# Changing a minibinder against FliW, mutant by mutant

The target was FliW, a flagellar assembly protein from Micrococcales. Its binding site was a largely hydrophobic surface built from strands, neighbouring loops and a helix.

FliW sequence: MSAALTFLTPPPGLEPLLDFTLDDIAGAAGVYSLQSAADDRIRLFVLDAGVFLPEYSPEISDVQGSALDLTTGEDAMVLVVANPGGDGTTVNLLAPIVVNSTTGRCVQVILDDQAWSMHERLTPQH

Starting minibinder, 63 residues: NKKSPEEIMELAKKKLEEKYGEKNKEEFEFYYGAIQLALLNGPKAALKVLLSLGLIDEEEANQ

This is the structural model for those sequences.
Amino acid sequence: MSAALTFLTPPPGLEPLLDFTLDDIAGAAGVYSLQSAADDRIRLFVLDAGVFLPEYSPEISDVQGSALDLTTGEDAMVLVVANPGGDGTTVNLLAPIVVNSTTGRCVQVILDDQAWSMHERLTPQH
Amino acid sequence: NKKSPEEIMELAKKKLEEKYGEKNKEEFEFYYGAIQLALLNGPKAALKVLLSLGLIDEEEANQ
Repeated sequence: MSAALTFLTPPPGLEPLLDFTLDDIAGAAGVYSLQSAADDRIRLFVLDAGVFLPEYSPEISDVQGSALDLTTGEDAMVLVVANPGGDGTTVNLLAPIVVNSTTGRCVQVILDDQAWSMHERLTPQH
Repeated sequence: NKKSPEEIMELAKKKLEEKYGEKNKEEFEFYYGAIQLALLNGPKAALKVLLSLGLIDEEEANQ
């Protein structure tokens, strides 16, 4: 399955890219690829934080929530960039991608004032 | 599912090398990473990804 995501501003380091597709990885609930529509060499893994990190509670500003049309009762999807590698998997909790799941509008937020790790290690479930 | 995470990743490496080899290293690395992420949900999820990619059959997935 594929969904269109449109960033309000380009993700840091990926300027000027705004339009991405979010694709399921069949068999892996909550695991997605995020690929640029304009440059297919840009492809990232992202995880649904609600599935993998139920205790993760990033705070976004009222301005950011309004820019994404997030209101009381509106579903926000929180994605974190995942880096699988030889040393295991890490996720970037410092810079979540916040998505309005209804519209596909999103923004990558840098949580400088919060004590989140850029390289949080995840371990496999048995 | 009886396979350890390490056994699953070794199986994935073998099957992906057979399918993609050296000339499609980017797809090899992508799907290897995808299977590693699927392991976060347990070995059954990783085996489902291998199955969905056509790298193993259902008998092999259920061993």

The structures and effects on binding described here are a prediction model's plausible guesses, not measurements.

At the start, the binder's second helix laid F30, A34, L37 and L40 across the site, while its E27 formed a salt bridge with target R43. Its third helix rested against the target loop from I25 to A28. Each mutant was made from, and compared with, the best design so far, called the incumbent. Below, residues belong to the binder unless assigned to FliW or the target.

## 1. E26D and N41W

Predicted binding was essentially unchanged by E26D with N41W, so the starting design stayed. Tryptophan kept the asparagine's contact with target F52 and a hydrogen bond to the target A29 backbone, and also reached target A28, V51 and Q125. D26 made a backbone hydrogen bond to target R43, which E26 had only grazed. The added contacts brought no evident benefit.

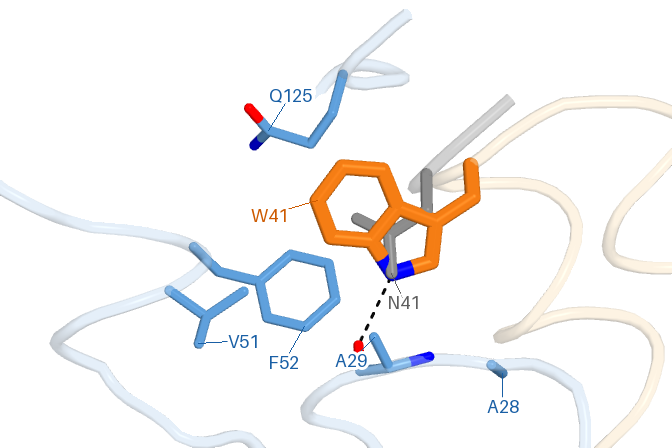
N41W, with the old side chain in gray, the new in orange, and target A28, A29, V51, F52 and Q125 in blue. These views use one predicted model apiece and draw its polar contacts as dashes; some don't hold up in repeat predictions, and the text doesn't count them.

## 2. K3R

K3R was predicted to be harmless, but was not adopted. The change preserved a positive charge in a loop where neither side chain made lasting contact with FliW.

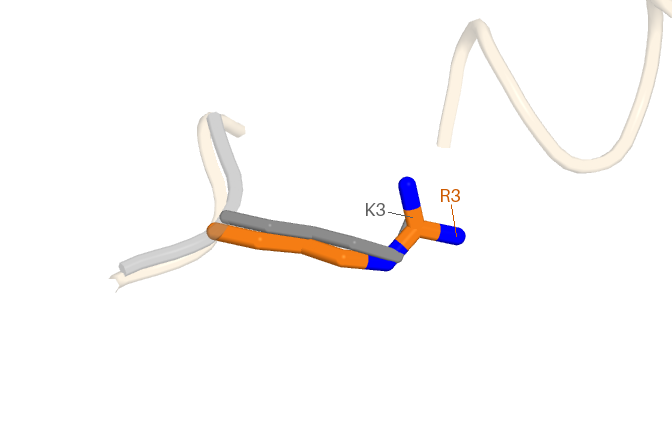
K3R, with no target residue near enough to draw.

## 3. L40K

L40K was predicted to be very damaging. On the second helix, leucine had nestled against target F52, L122 and T123, whereas the mutant could not be placed reliably on FliW. A charge was probably costly in these hydrophobic surroundings.

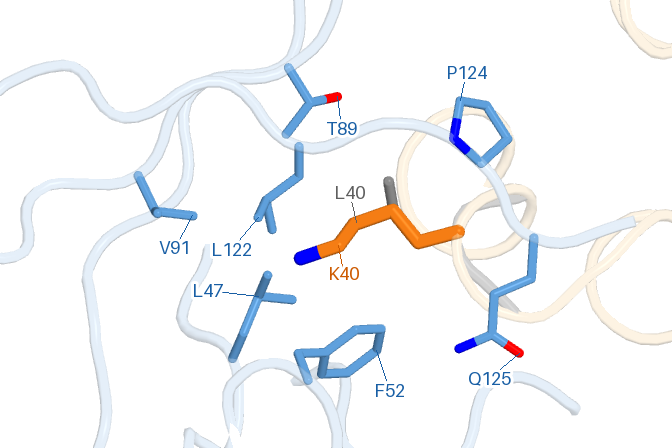
L40K laid onto the incumbent's pose, near target L47, F52, T89 and L122.

## 4. L40F

With L40F, predicted binding was greatly reduced. Phenylalanine kept target L122 and T123 but exchanged target F52 for T89 and P124, while binder Q36 lost its contact with target P84. Hydrophobicity alone seemed insufficient here, suggesting that leucine's shape mattered.

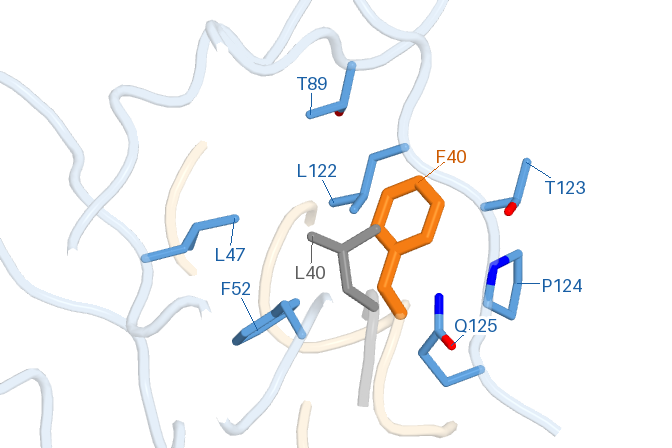
L40F among target F52, T89, L122, T123 and P124.

## 5. G33Q

G33Q was predicted to be helpful, and this mutant became the incumbent. Glycine, on the second helix, had scarcely reached target F45 and P84, while glutamine rested against both. Binder L39 and L40 also gained contact with target P124, although N41 and S52 lost their hydrogen bonds to FliW. The new side chain may have filled a gap, and replacing glycine may also have steadied the helix.

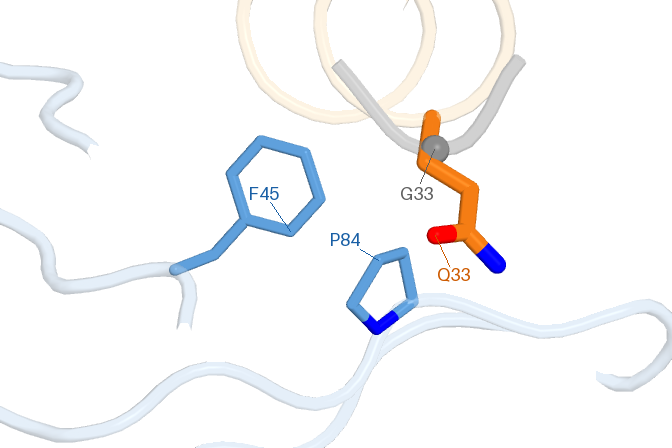
G33Q beside target F45 and P84.

## 6. N41A, K48N, S52N and D57T

The combination of N41A, K48N, S52N and D57T was superior by the score, and all four changes were carried forward. A41 still touched target F52, N48 still touched target G27, and loop position 57 remained out of steady contact. On the third helix, N52 restored the hydrogen bond to the target A26 backbone, and V49 regained target I25. The backbone hydrogen bond with target Q125 passed from binder L40 to L39. A better fit along the third helix may have helped, but no change was tested alone.

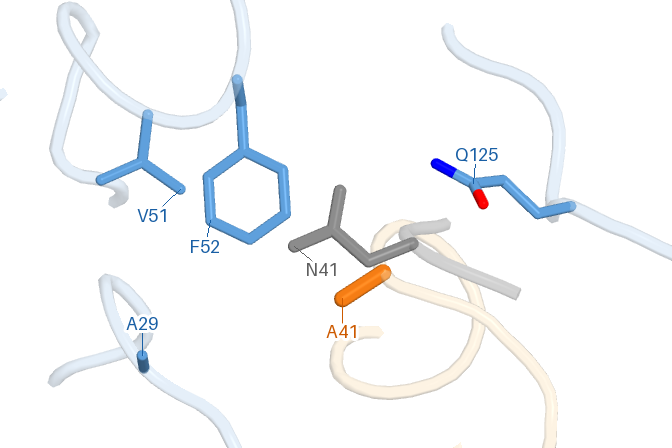
N41A near target A29, V51, F52 and Q125.

## 7. Q33E and L40M

Together, Q33E and L40M made the design much less likely to bind, by the model. Glutamate kept the contacts with target F45 and P84 but put a charge beside these nonpolar residues. Methionine lost target F52 and T123 and met target T89 and P124 instead. Either change could have been responsible.

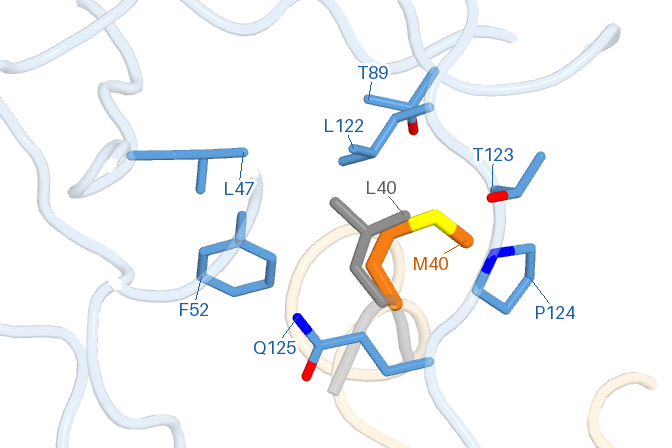
L40M among target F52, T89, L122, T123 and P124.

## 8. F30Y, Q33A, Q36M and N52D

The mutant carrying F30Y, Q33A, Q36M and N52D was far inferior by the score. Tyrosine added a hydrogen bond to target S33, and alanine still touched target F45 and P84. However, M36 and D52 gave up hydrogen bonds to the backbone of target G85 and A26, respectively. Neither side chain can donate such a bond as an amide does, though this mutant could not separate the four effects.

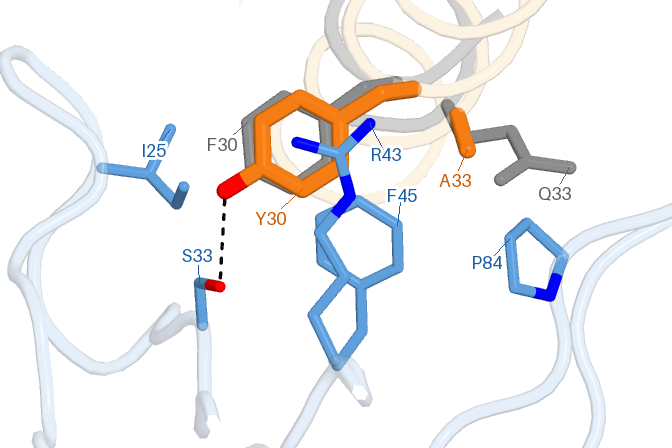
F30Y and Q33A with target I25, S33, R43, F45 and P84.

## 9. L37D and L40M

L37D with L40M was predicted to be severely harmful. L37 had sat in the middle of the site, among target V31, F45, A82, P84 and T89. No dependable pose emerged for the mutant. Burying an aspartate there was a plausible cause, but losing L40 may have contributed.

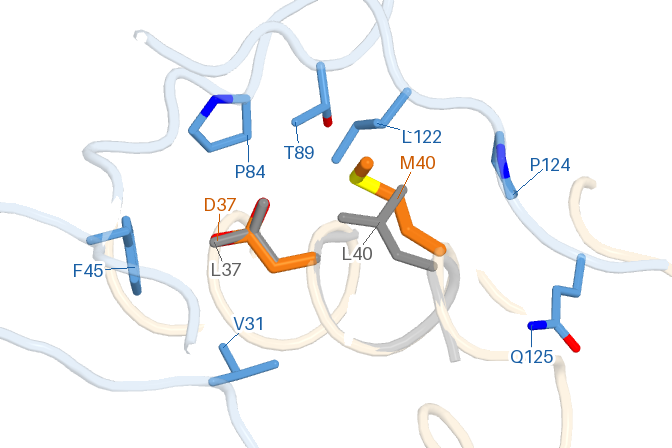
L37D and L40M laid onto the incumbent's pose, near target V31, F45, P84 and L122.

## 10. P43K

P43K left predicted binding about the same, and the incumbent stayed. Proline, early in the third helix, had touched target H126, whereas lysine found no steady partner. That peripheral contact appeared dispensable.

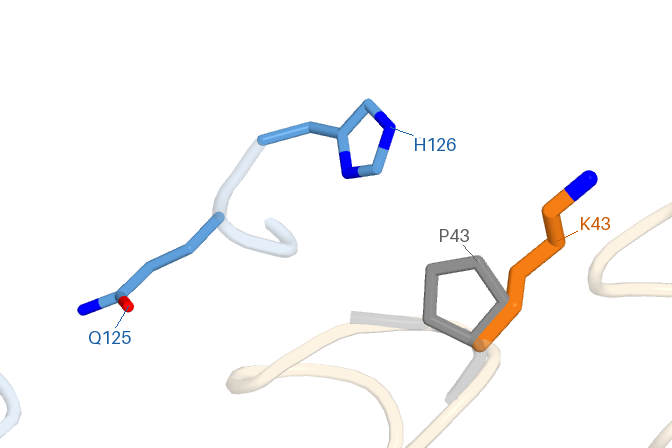
P43K beside target Q125 and H126.

## 11. E26L, L37M, L40H and A45M

Predicted binding was sharply reduced by E26L, L37M, L40H and A45M together. M37 retained only target F45 and T89. The more polar H40 hydrogen-bonded to the target L122 backbone but lost target F52 and T123. L26 still only brushed target R43, and M45 settled against target A28 and A29. Poorer packing at the former leucines was a likely, though unproven, explanation.

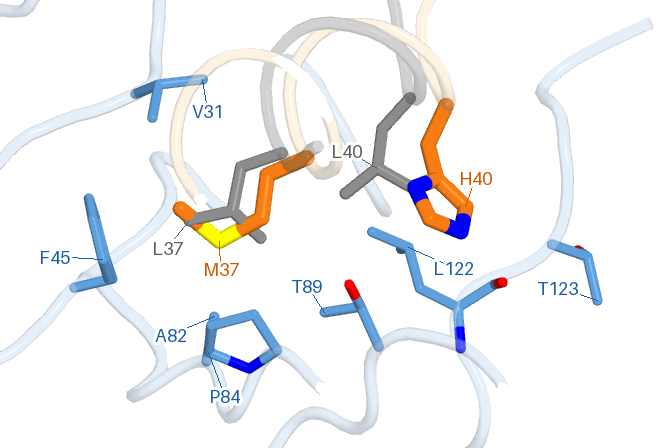
L40H and L37M with target V31, F45, A82, P84, T89 and L122.

## 12. A38I and L40A

Pairing A38I with L40A was predicted to be highly damaging. Isoleucine reached target A28 and V31, where alanine had made little contact. The short A40, however, kept target L122 while losing target F52 and T123. Extra bulk at position 38 apparently could not compensate, or was itself unfavorable.

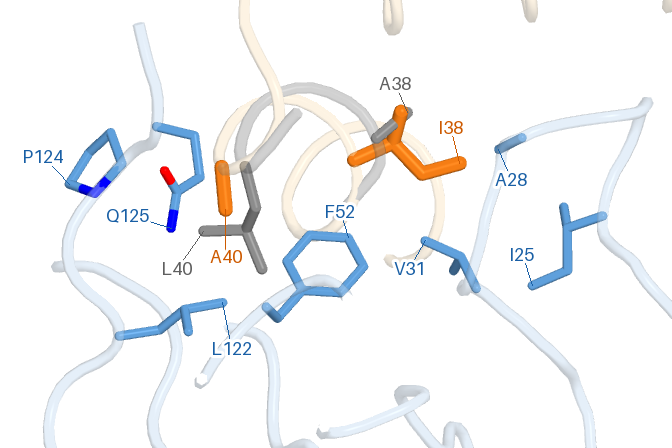
L40A and A38I with target A28, V31, F52 and L122.

## 13. N24D

N24D was predicted to be tolerated, without displacing the incumbent. Neither residue at this loop position engaged FliW consistently, which probably explains why the added charge mattered little.

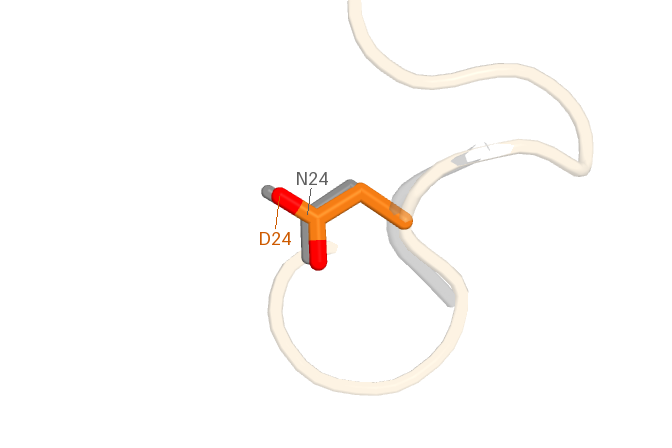
N24D, with no target residue close enough to show.

## 14. F30Y

On its own, F30Y was predicted to be strongly harmful. Tyrosine kept phenylalanine's contacts with target S33, R43 and F45 and added a hydrogen bond to that serine, so the contacts did not explain the result. Perhaps the bond failed to repay the cost of stripping water from the hydroxyl. This change could have sufficed to spoil mutant 8.

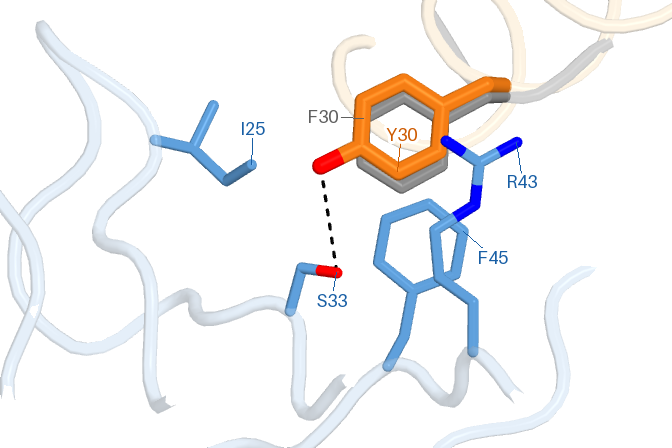
F30Y against target I25, S33, R43 and F45.

## 15. L40M and V49T

L40M combined with V49T was markedly inferior by the score. Methionine again missed target F52. Threonine traded valine's packing against target I25, G27 and A28 for a hydrogen bond to the target A26 backbone. Both changes gave up nonpolar contacts, and their shares of the loss remained unknown.

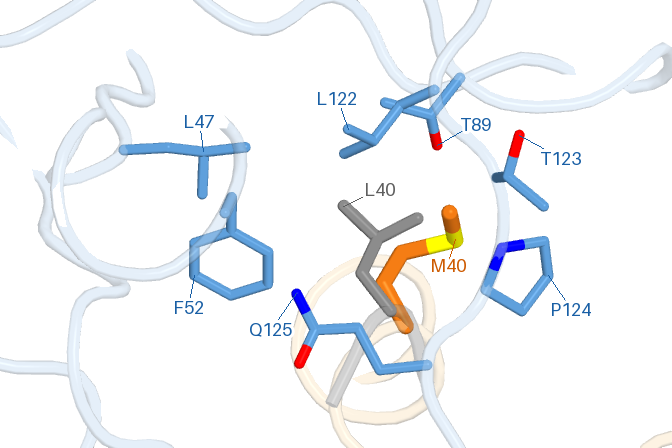
L40M near target F52, L122, T123, P124 and Q125.

## 16. P43T, A45Y, N48K and N52D

As a set, P43T, A45Y, N48K and N52D were predicted to be harmless, and none was kept. T43 let go of target H126, Y45 lay against target G27 and A28, and K48 shifted from target G27 to A26. D52 lost the hydrogen bond to target A26. This part of the third helix seemed permissive, although gains and losses may have cancelled.

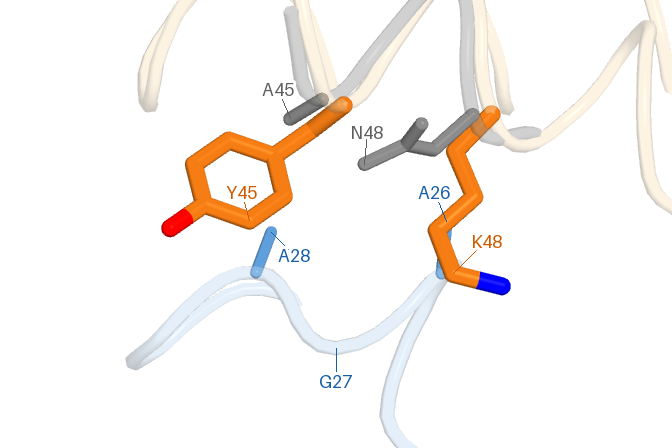
A45Y and N48K beside target A26, G27 and A28, with the old binder laid onto the new pose.

## 17. L37I and L40F

By the model, the L37I and L40F mutant was far less likely to bind. Isoleucine, which branches closer to the backbone than leucine, lost target A82 and T89, and phenylalanine again failed to meet target F52. Since L40F had done badly alone, the effect of L37I remained uncertain.

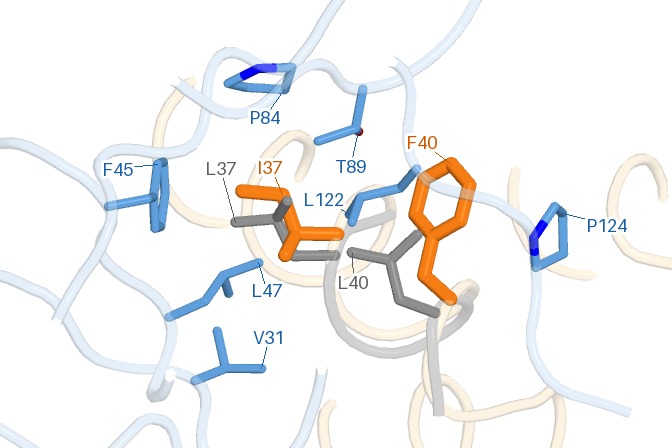
L40F and L37I with target V31, F45, P84, T89, L122 and P124.

## 18. F30L and N52D

F30L with N52D greatly reduced predicted binding. Leucine kept target R43 and F45 but lost target S33, and the salt bridge from binder E27 to target R43 disappeared. D52 hydrogen-bonded to the backbone of target G27 instead of A26. Because N52D had been tolerated within mutant 16, loss of the aromatic ring was the likelier cause.

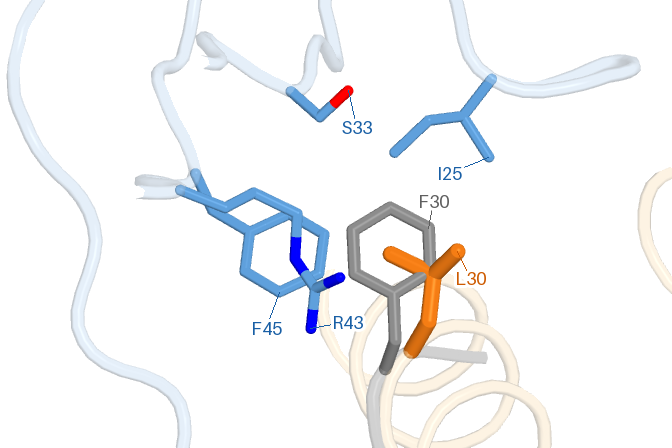
F30L against target I25, S33, R43 and F45.

## 19. E22D and Y31Q

E22D with Y31Q was predicted to be advantageous, and both changes were kept. Neither loop position 22 nor position 31 on the second helix made steady contact with FliW, before or after. The contacts therefore offered no explanation, although an effect on the binder's own fold was possible.

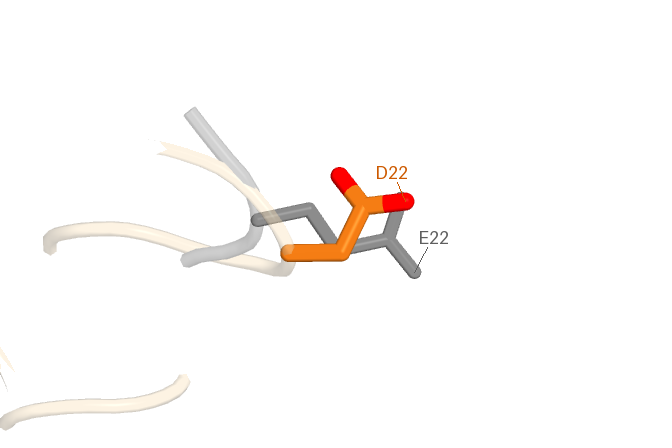
E22D, with no target residue within drawing range.

## The final design

Mutant 19 was the overall best, with a confidently modelled interface and predicted binding much improved over the start. It carried E22D, Y31Q, G33Q, N41A, K48N, S52N and D57T.

Final sequence: NKKSPEEIMELAKKKLEEKYGDKNKEEFEFQYQAIQLALLAGPKAALNVLLNLGLITEEEANQ

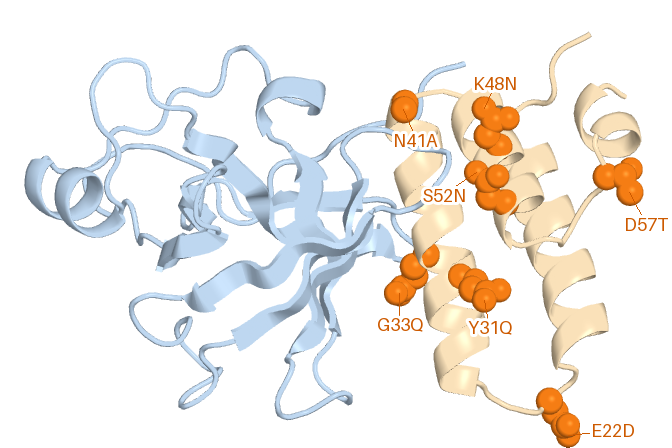
The final complex, with FliW in pale blue, the binder in pale orange, and side chains that differ from the start as orange spheres.

## What FliW wants from a binder

The predictions favored a closely fitted hydrophobic face on the second helix. The clearest preferences were phenylalanine at position 30, against target S33, R43 and F45, and leucine at 40, against target F52, L122 and T123. Leucine at 37 filled the centre, though it was only ever changed alongside position 40. Glutamine was preferred to glycine at 33, over target F45 and P84.

Around this core, the best design kept polar links from E27 to target R43, and from Q36, L39 and N52 to the backbone of target G85, Q125 and A26, respectively. V49 supplied nonpolar packing against target I25 and G27. Positions 41, 43, 45, 48 and 52 appeared more accommodating, mostly on evidence from combined changes.

The predictions argued against a hydroxyl on the ring at position 30, charge in the hydrophobic core, and every tested mutant that replaced L40. They favored preserving the fit of the core over simply adding contacts or hydrogen bonds.